The target is a redoxin domain-containing protein from Alphaproteobacteria.

Target sequence: MKNTPALSELLDECRDSTPEWTPVYDAFVAKLRRGAVAENAPKVGERFLDFAIPDALGRYRSLTELVSDGPIVLSFNRGGWCPFCHGELSAWGERVDALAAAGGRFVTITGEVGGRAERLRDLIGPDASILCDIDHGLALSVGLAFHCDADLQQRYRACGLDLADIYGGPGWILPVPATFVIDREQTVRFAFADPDFRVRAEPDDVIAVVAGLG

Starting nanobody, numbered sequentially along the chain: EVQLLESGGGEVQPGGSLRLSCAASGFTFDRYIYSWYRQAPGKQREWVSTIGLDGYAMYAESVKGRFTISRDNAKNTLYLQMSSLRAEDTAVYYCARRPAFEDFGGPPFKKVWGQGTLVTVKP

A model of the two together, with the target as the first chain:
């Protein structure tokens, strides 16, 4: 058997390893759903918002440039601090050659500062395309960002997580993790954005979409 | 040689109290998050309490109001003060060291466990 494990299996293990967080996260996710967070995120058939944001080495990259050689998988993540994002980015790292063979390219976006974005190469691989979303401006513009309430802030700080330090700027803003396939015409061909950050699109399903574009 | 050593278990009457200790060695104690778990005979290990870096505590519903978790960073020791003990609290109690968020090494999240200390609540 040459298939790698499904990402959902890895993320279930991650969730089960910290059961004290499950009711906290369930309540938090329910709050995001009541607030319709991410309901206005890009949908299949829409043109993705143009952007130009720096990569992890400080070079500005435009969406037009990124799709010029074929479709991209555009992945918004919370950062390497998040064990679910860690698992997701590792799963993509195991599949970047398969994505390339399908004609696509993986691009990830993080709000992390202080050299943290560049560390994502350890998960994805040396040729990773990593973009830095300054103050979560792009995530905000596409309907993925929200402000963490005081309770979540206190709980994260108690566990050694200071998002204001990790992201800089105003702090305590998080993106809903999201996966899009964007073709050469900047049209969204796949969209996954669930307020439950413990659930992610399966990379193999996303790669199949890219392969179907030809 | 990372080690956690629980102590303070024993027999106690219903309604009684015990204080468990977990002595840590071989690492920088104040950089980690700590939890207590327990396992009754024939049951799955269940989470009891967690204490964060700044002392913020979380508790399982079954022990809220009766158990208090604390940490003494100067003594490299984690504590569980148990009061109003009931028969269903009978279990082997384990302490566990957990990395803070930025120190995650990826899934599965790794814990370091102690060897456990037995608490028996008897009539």
């Amino acid at each position: 058997m040459k298939n790698t494990p499904a990402l959902s299996e890895l993320l279930d293990e991650c969730r089960d390893s910290t059961p004290e967080w499950t009711p906290v996260y369930d309540a938090f996710v329910a709050k995001l759903r009541r607030g319709a967070v991410a309901e206005n995120a890009p949908k299949v058939g829409e043109r993705f918002l143009d952007f130009a944001i720096p990569d992890a080495l400080g070079r500005y990259r435009s969406l037009t440039e990124l799709v010029s050689d074929g479709p991209i998988v555009l992945s918004f993540n919370r950062g390497g601090w998040c064990p679910f994002c860690h698992g997701e980015l590792s799963a993509w790292g195991e599949r970047v050659d398969a994505l390339a063979a399908a004609g696509g390219r993986f691009v990830t976006i993080t709000g992390e500062v202080g050299g943290r974005a560049e560390r994502l190469r350890d998960l994805i691989g040396p040729d990773a395309s990593i973009l830095c979303d300054i103050d979560h401006g792009l995530a905000l513009s596409v309907g993925l960002a929200f402000h963490c309430d005081a309770d979540l802030q206190q709980r994260y700080r108690a566990c050694g997580l200071d998002l204001a330090d990790i992201y800089g700027g105003p702090g305590w803003i998080l993106p809903v993790p999201a996966t899009f396939v964007i073709d050469r015409e900047q049209t969204v061909r796949f969209a996954f954005a669930d307020p439950d950050f413990r659930v992610r699109a399966e990379p193999d399903d996303v790669i199949a979409v890219v392969a179907g574009l030809g | 040689e990372v080690q956690l050593l629980e102590s303070g278990g024993g027999e106690v009457q219903p309604g009684g109290s015990l204080r468990l200790s977990c002595a840590a060695s071989g690492f920088t104690f104040d950089r980690y998050i700590y939890s207590w778990y327990r396992q009754a005979p024939g049951k799955q290990r269940e989470w009891v309490s967690t204490i964060g870096l700044d002392g913020y505590a979380m508790y399982a519903e079954s022990v809220k109001g009766r158990f208090t978790i604390s940490r003494d960073n100067a003594k490299n020791t984690l504590y569980l003060q148990m009061s109003s003990l009931r028969a269903e609290d009978t279990a082997v109690y384990y302490c566990a060291r957990r990395p803070a968020f930025e120190d995650f090494g990826g899934p599965p999240f790794k814990k370091v466990w102690g060897q456990g200390t037995l608490v028996t609540v008897k009539p």

All structures and outcomes here are computed rather than measured, with each mutation's effect inferred from how a prediction model scores the interface.

What does I33V/Y56V/F101T do to the starting nanobody? It ranks worse, and the model cannot place it confidently. Originally, binder Ile33 touches target Cys159, binder Tyr56 lies against target Gln154, Arg155 and Ala158, and binder Phe101 nestles among target residues including Trp21, Tyr156 and Leu161. Shrinking all three probably sacrifices packing, and the start remains the current lead.

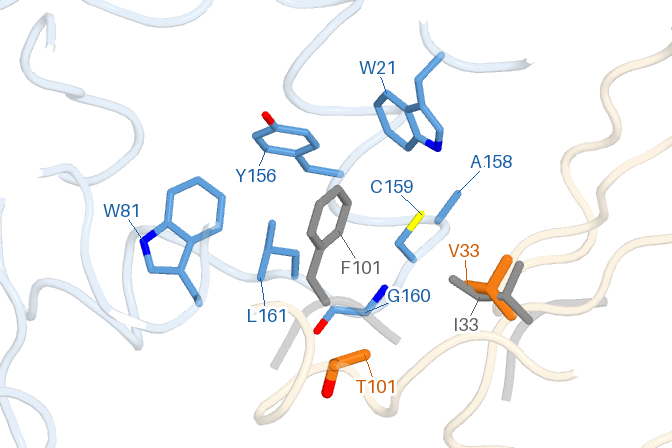
F101T and I33V near target Trp21, Tyr156 and Cys159, with old side chains in gray, new ones in orange and target residues in blue. The close-ups each come from a single predicted structure, whose polar contacts are dashed; the text goes by what most predictions agree on, which may be fewer bonds.

How does G106Q/P108V, in the CDR3 loop, fare? It ranks better and becomes the current lead. Binder Val108 reaches target Glu13, where proline had no steady contact, while position 106 still only grazes target His86. Binder Phe104 also gains contact with that histidine, suggesting that the loop settles differently, though either mutation could be responsible.

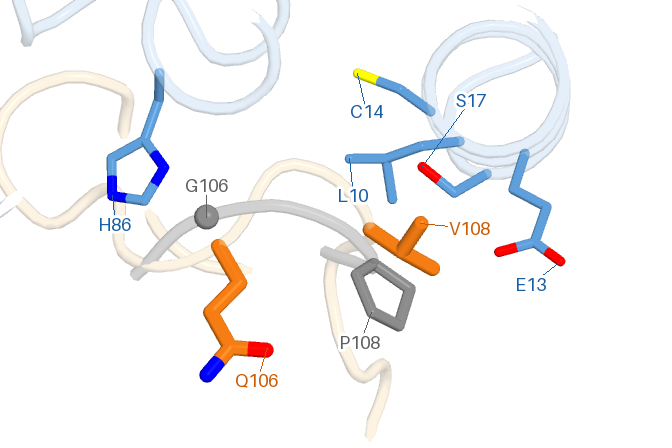
P108V and G106Q beside target Glu13, Ser17 and His86.

What about M58E/F101L/K111Q? This variant ranks far lower, with no reliable placement. In the current lead, binder Met58 brushes target Arg155 and Cys159, binder Phe101 fills a hydrophobic pocket, and binder Lys111 hydrogen-bonds to the backbone of target Ser17. With all three altered, the cause cannot be isolated.

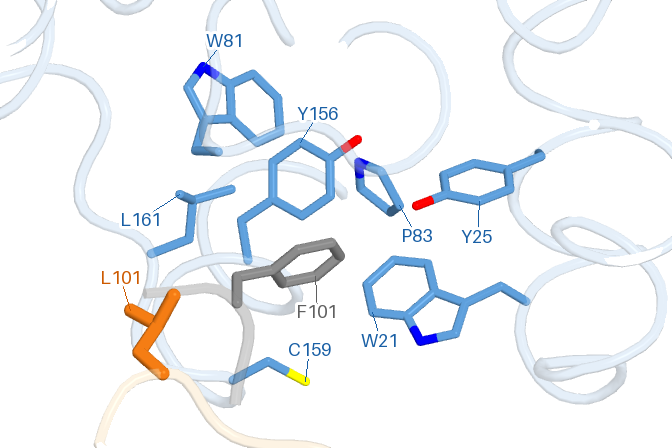
F101L, overlaid on the earlier pose, among target Trp21, Tyr156 and Leu161.

Where does F104T/K111Q land? It is inferior by the score. Binder Phe104 rests on target Gly80 and His86, contacts that the smaller threonine does not maintain. Binder Gln111 only skims target Ser17, where lysine made a hydrogen bond. Either loss could matter.

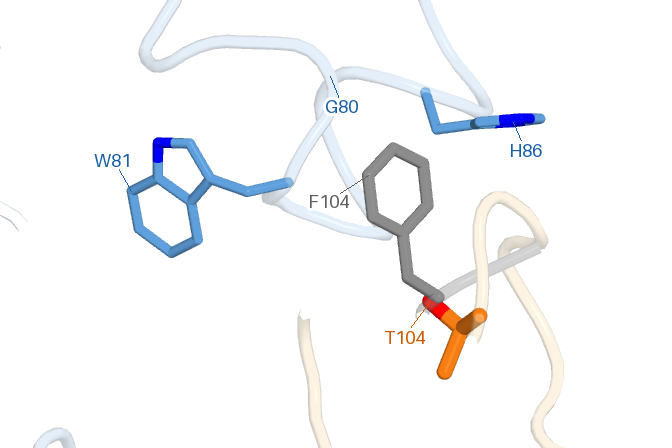
F104T next to target Gly80, Trp81 and His86.

What happens with Y34M/M58F/F109L? It ranks higher, and all three mutations carry forward. Where methionine made only glancing contact, binder Phe58 in CDR2 packs against target Glu20, Trp21, Val24, Arg155 and Cys159. A broad, rigid ring bridging these helical stretches is a plausible source of the gain, although it is not tested alone. Binder residue 34 has no steady target contact before or after, Leu109 gives up phenylalanine's contacts with target Thr18 and Pro83, and binder Phe101 also loses that proline.

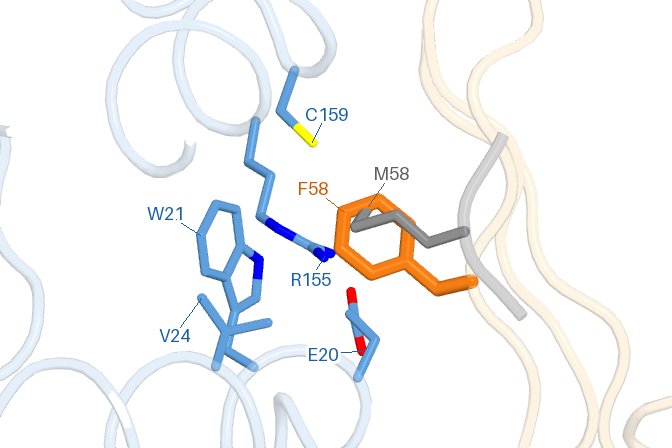
M58F among target Glu20, Trp21, Val24, Arg155 and Cys159.

How does Y56D/P107E/V108A compare with this current lead? It ranks far worse. Binder Asp56 keeps target Ala158 but loses tyrosine's packing on target Gln154 and Arg155, along with a hydrogen bond to the arginine. Binder Glu107 drops proline's contacts with target Cys14, Ser17 and His86, and Ala108 loses a faint touch on target Glu13. Even binder Phe58 parts from target Glu20 and Cys159, so the disturbance seems to spread.

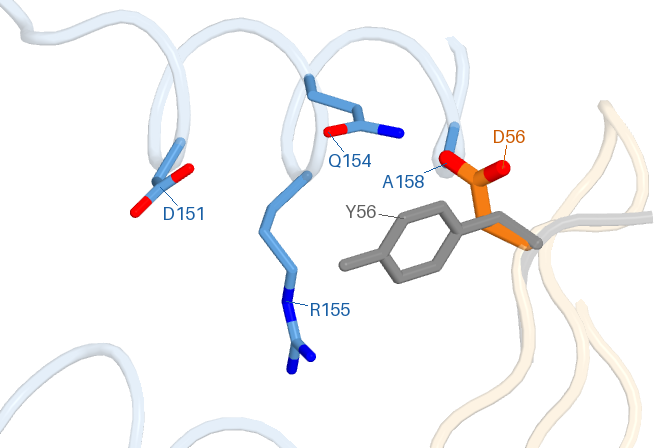
Y56D beside target Gln154, Arg155 and Ala158.

What comes of L53N/F58V/F101V? It is expected to be a much weaker binder, and its position on the target is uncertain. Binder Leu53 had a backbone hydrogen bond to target Ala158, while Phe101 lay against target Trp81 and Leu161. Valine is hydrophobic but probably too short to stand in for the rings at 58 and 101.

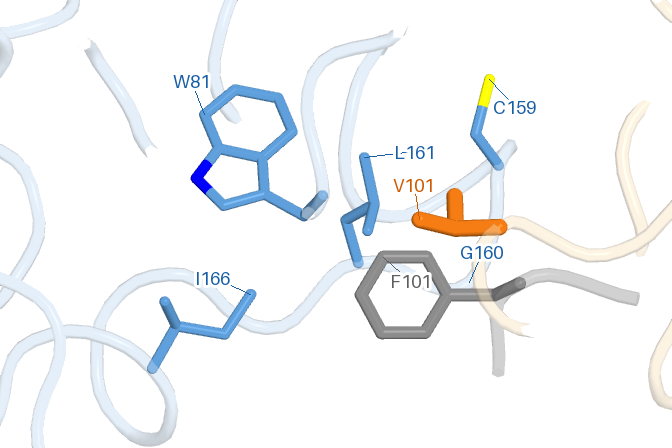
F101V near target Trp81, Cys159 and Leu161.

And L53D on its own? It ranks far lower, yielding no trustworthy complex. The hydrogen bond from binder Leu53 to target Ala158 uses backbone atoms that aspartate also has, so that contact does not explain the drop. One possibility is that a charge is costly so close to the target surface.

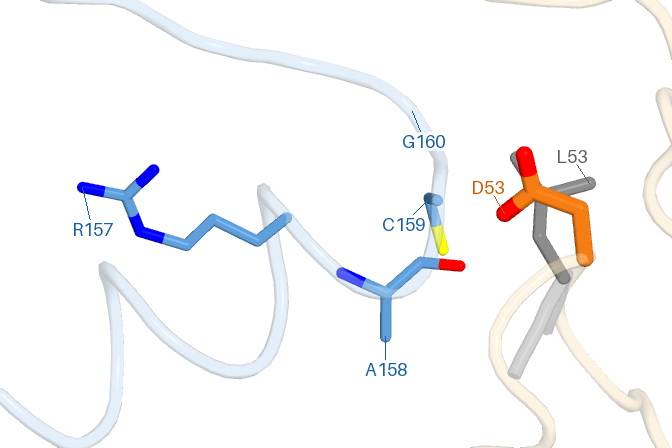
L53D, overlaid on the earlier pose, near target Ala158, Cys159 and Gly160.

What is the effect of D54P/Y56I? The pair is far inferior by the score and cannot be placed with confidence. Binder Asp54 and Tyr56 both lean on target Ala158 in the current lead. Proline may distort the CDR2 turn, and isoleucine offers neither tyrosine's flat face nor its hydroxyl.

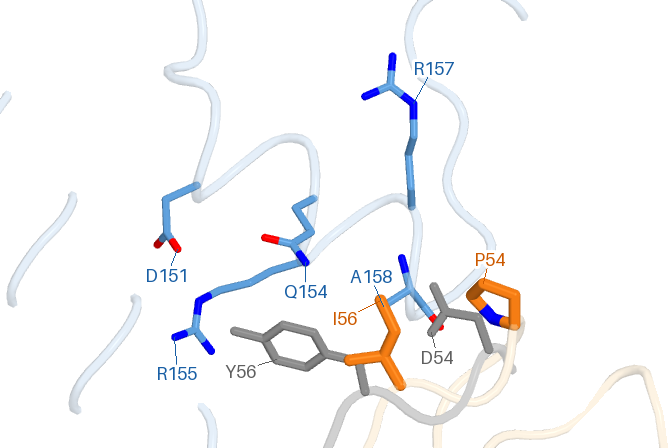
Y56I and D54P alongside target Gln154, Arg155 and Ala158.

How does D54A/Y56W do at the same positions? It also ranks far worse, with no dependable pose. Tryptophan is aromatic, but its bulk may fit poorly where binder Tyr56 meets target Gln154 and Arg155. Losing binder Asp54 could equally be the cause.

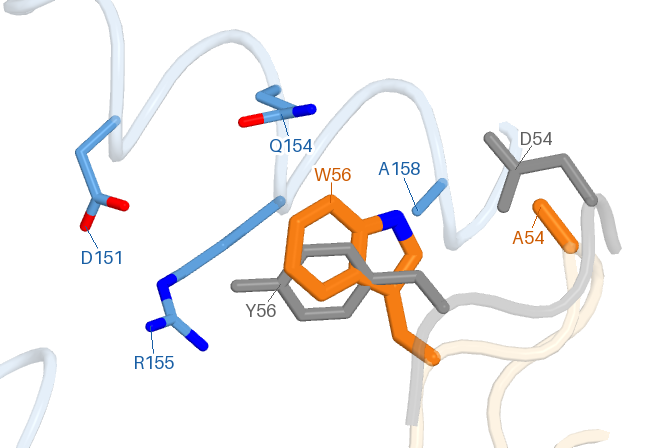
Y56W and D54A alongside target Gln154, Arg155 and Ala158.

What does G52R/G105Y bring? A far lower rank, and no convincing placement. Binder Gly52 just brushes target Ala158, and binder Gly105 forms a backbone hydrogen bond with target Gly80. Glycine allows close approaches and unusual backbone angles, which large side chains may prevent here.

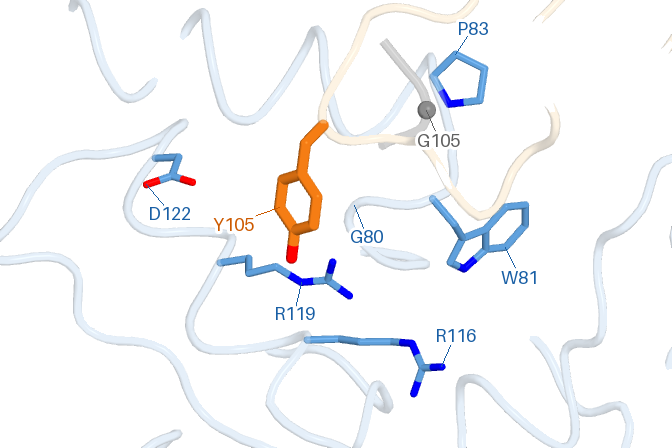
G105Y, overlaid on the earlier pose, near target Gly80, Trp81 and Arg116.

What about Y56Q alone? It is predicted to bind much more weakly, and the model finds no reliable arrangement. This round isolates binder Tyr56. Glutamine can still form hydrogen bonds, so the result suggests that the ring's packing along target Gln154, Arg155 and Ala158 matters.

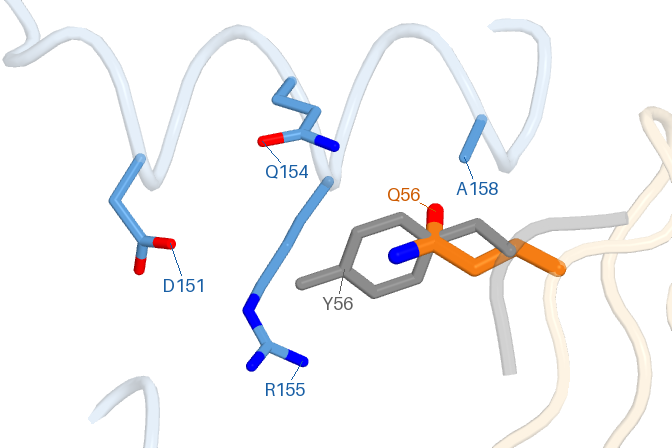
Y56Q facing target Gln154, Arg155 and Ala158.

How does F58M/F104L/Q106L turn out? It ranks far worse, leaving the pose uncertain. Besides removing the ring at binder position 58, it trims Phe104, which now packs against target Gly80, His86, Arg119 and Leu123. It also replaces polar Gln106 beside target His86. The new side chains are all hydrophobic, so that property alone appears insufficient.

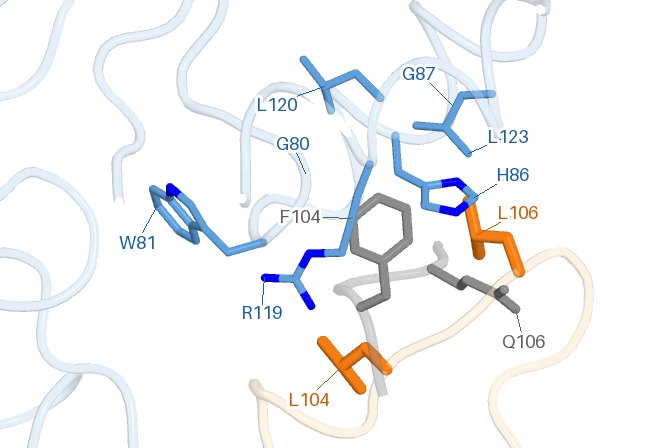
F104L and Q106L, overlaid on the earlier pose, near target His86, Arg119 and Leu123.

Where does F104D/G105H/P107Y rank? Far lower than the current lead, with no credible complex to inspect. In the binder, it puts a charge in place of the Phe104 ring, adds bulk where Gly105 meets target Gly80, and removes the proline lying on target Cys14 and His86. Any of these could unsettle CDR3.

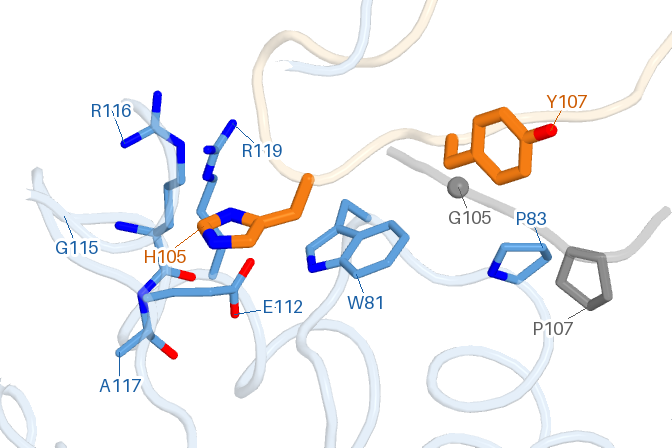
G105H and P107Y, overlaid on the earlier pose, with target Trp81, Pro83 and Arg116.

What follows from Y56E/R98K/P107L? It is far inferior by the score and has no confident placement. Losing binder Tyr56 may be enough, given the Y56Q round. Lysine keeps the charge of binder Arg98 but may not reproduce its salt bridge to target Glu20, and the contribution of P107L is unknown.

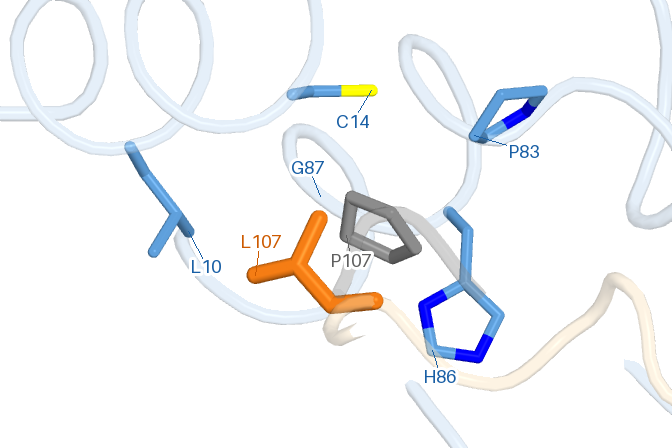
P107L near target Cys14, Pro83 and His86.

What does P107S do by itself? It ranks far better and becomes the current lead. Binder Ser107 has no steady target contact, giving up proline's packing on target Cys14 and His86 and its backbone hydrogen bond to target Ser17. Meanwhile, binder Asp103 gains a backbone hydrogen bond with target Trp81 and a salt bridge with target Arg116, despite approaching the like charge of target Asp165. Releasing proline's backbone constraint probably lets CDR3 settle into a better fit. Earlier replacements at 107 were larger and came with other mutations, which may have hidden any such benefit.

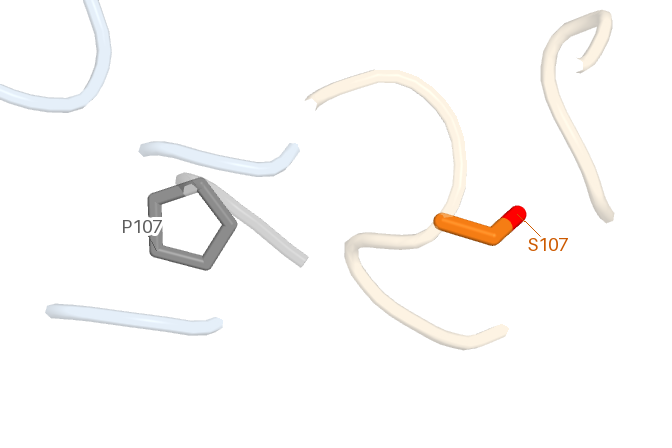
P107S, with the old binder overlaid on the new pose and no target residue near enough to draw.

How does F101L fare on this background? It ranks far worse. Binder Leu101 retains the packing on target Tyr156, Cys159 and Leu161 and the backbone hydrogen bond to that cysteine, but no longer reaches target Trp21. Elsewhere, binder Leu109 loses its contacts with target Ser17 and Pro83, while binder Leu53 picks up target Cys159. The pocket seems to need the full aromatic ring.

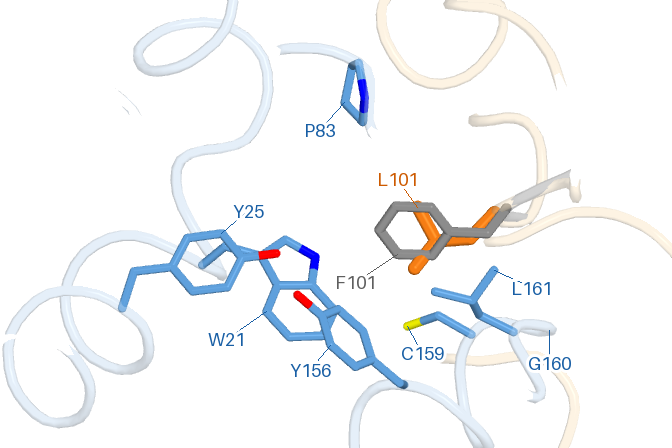
F101L among target Trp21, Tyr156, Cys159 and Leu161.

The best design overall carries Y34M/M58F/G106Q/P107S/P108V/F109L. It ranks far higher than the start, and its interface is predicted with confidence.

Final sequence: EVQLLESGGGEVQPGGSLRLSCAASGFTFDRYIMSWYRQAPGKQREWVSTIGLDGYAFYAESVKGRFTISRDNAKNTLYLQMSSLRAEDTAVYYCARRPAFEDFGQSVLKKVWGQGTLVTVKP

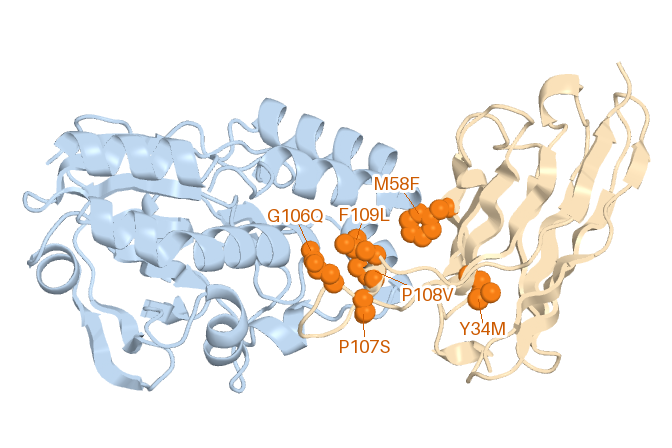
The final complex, with the target in pale blue, the binder in pale orange and side chains that differ from the start as orange spheres.

Against this target, the predictions favor aromatic side chains around the helices bearing target Trp21 and Cys159. Single mutations support phenylalanine at binder position 101, in the pocket between them, and tyrosine at 56, along target Gln154, Arg155 and Ala158. Combined mutations point to phenylalanine at 58 and also at 104, which ends up against target Gly80 and the helix from Arg119 to Leu123.

Around those rings, the favored design pairs binder Arg98 with target Glu20 and binder Asp103 with target Arg116, while binder Lys111 hydrogen-bonds to target Ser17, though none of these is tested alone. Backbone hydrogen bonds from binder Leu53, Phe101, Asp103 and Gly105 hold the loops close, and serine is preferred to proline at 107, apparently for the loop shape it permits. The predictions argue against shrinking the aromatic residues, placing aspartate at 53 and, more tentatively, putting bulky side chains in place of binder Gly52 and Gly105.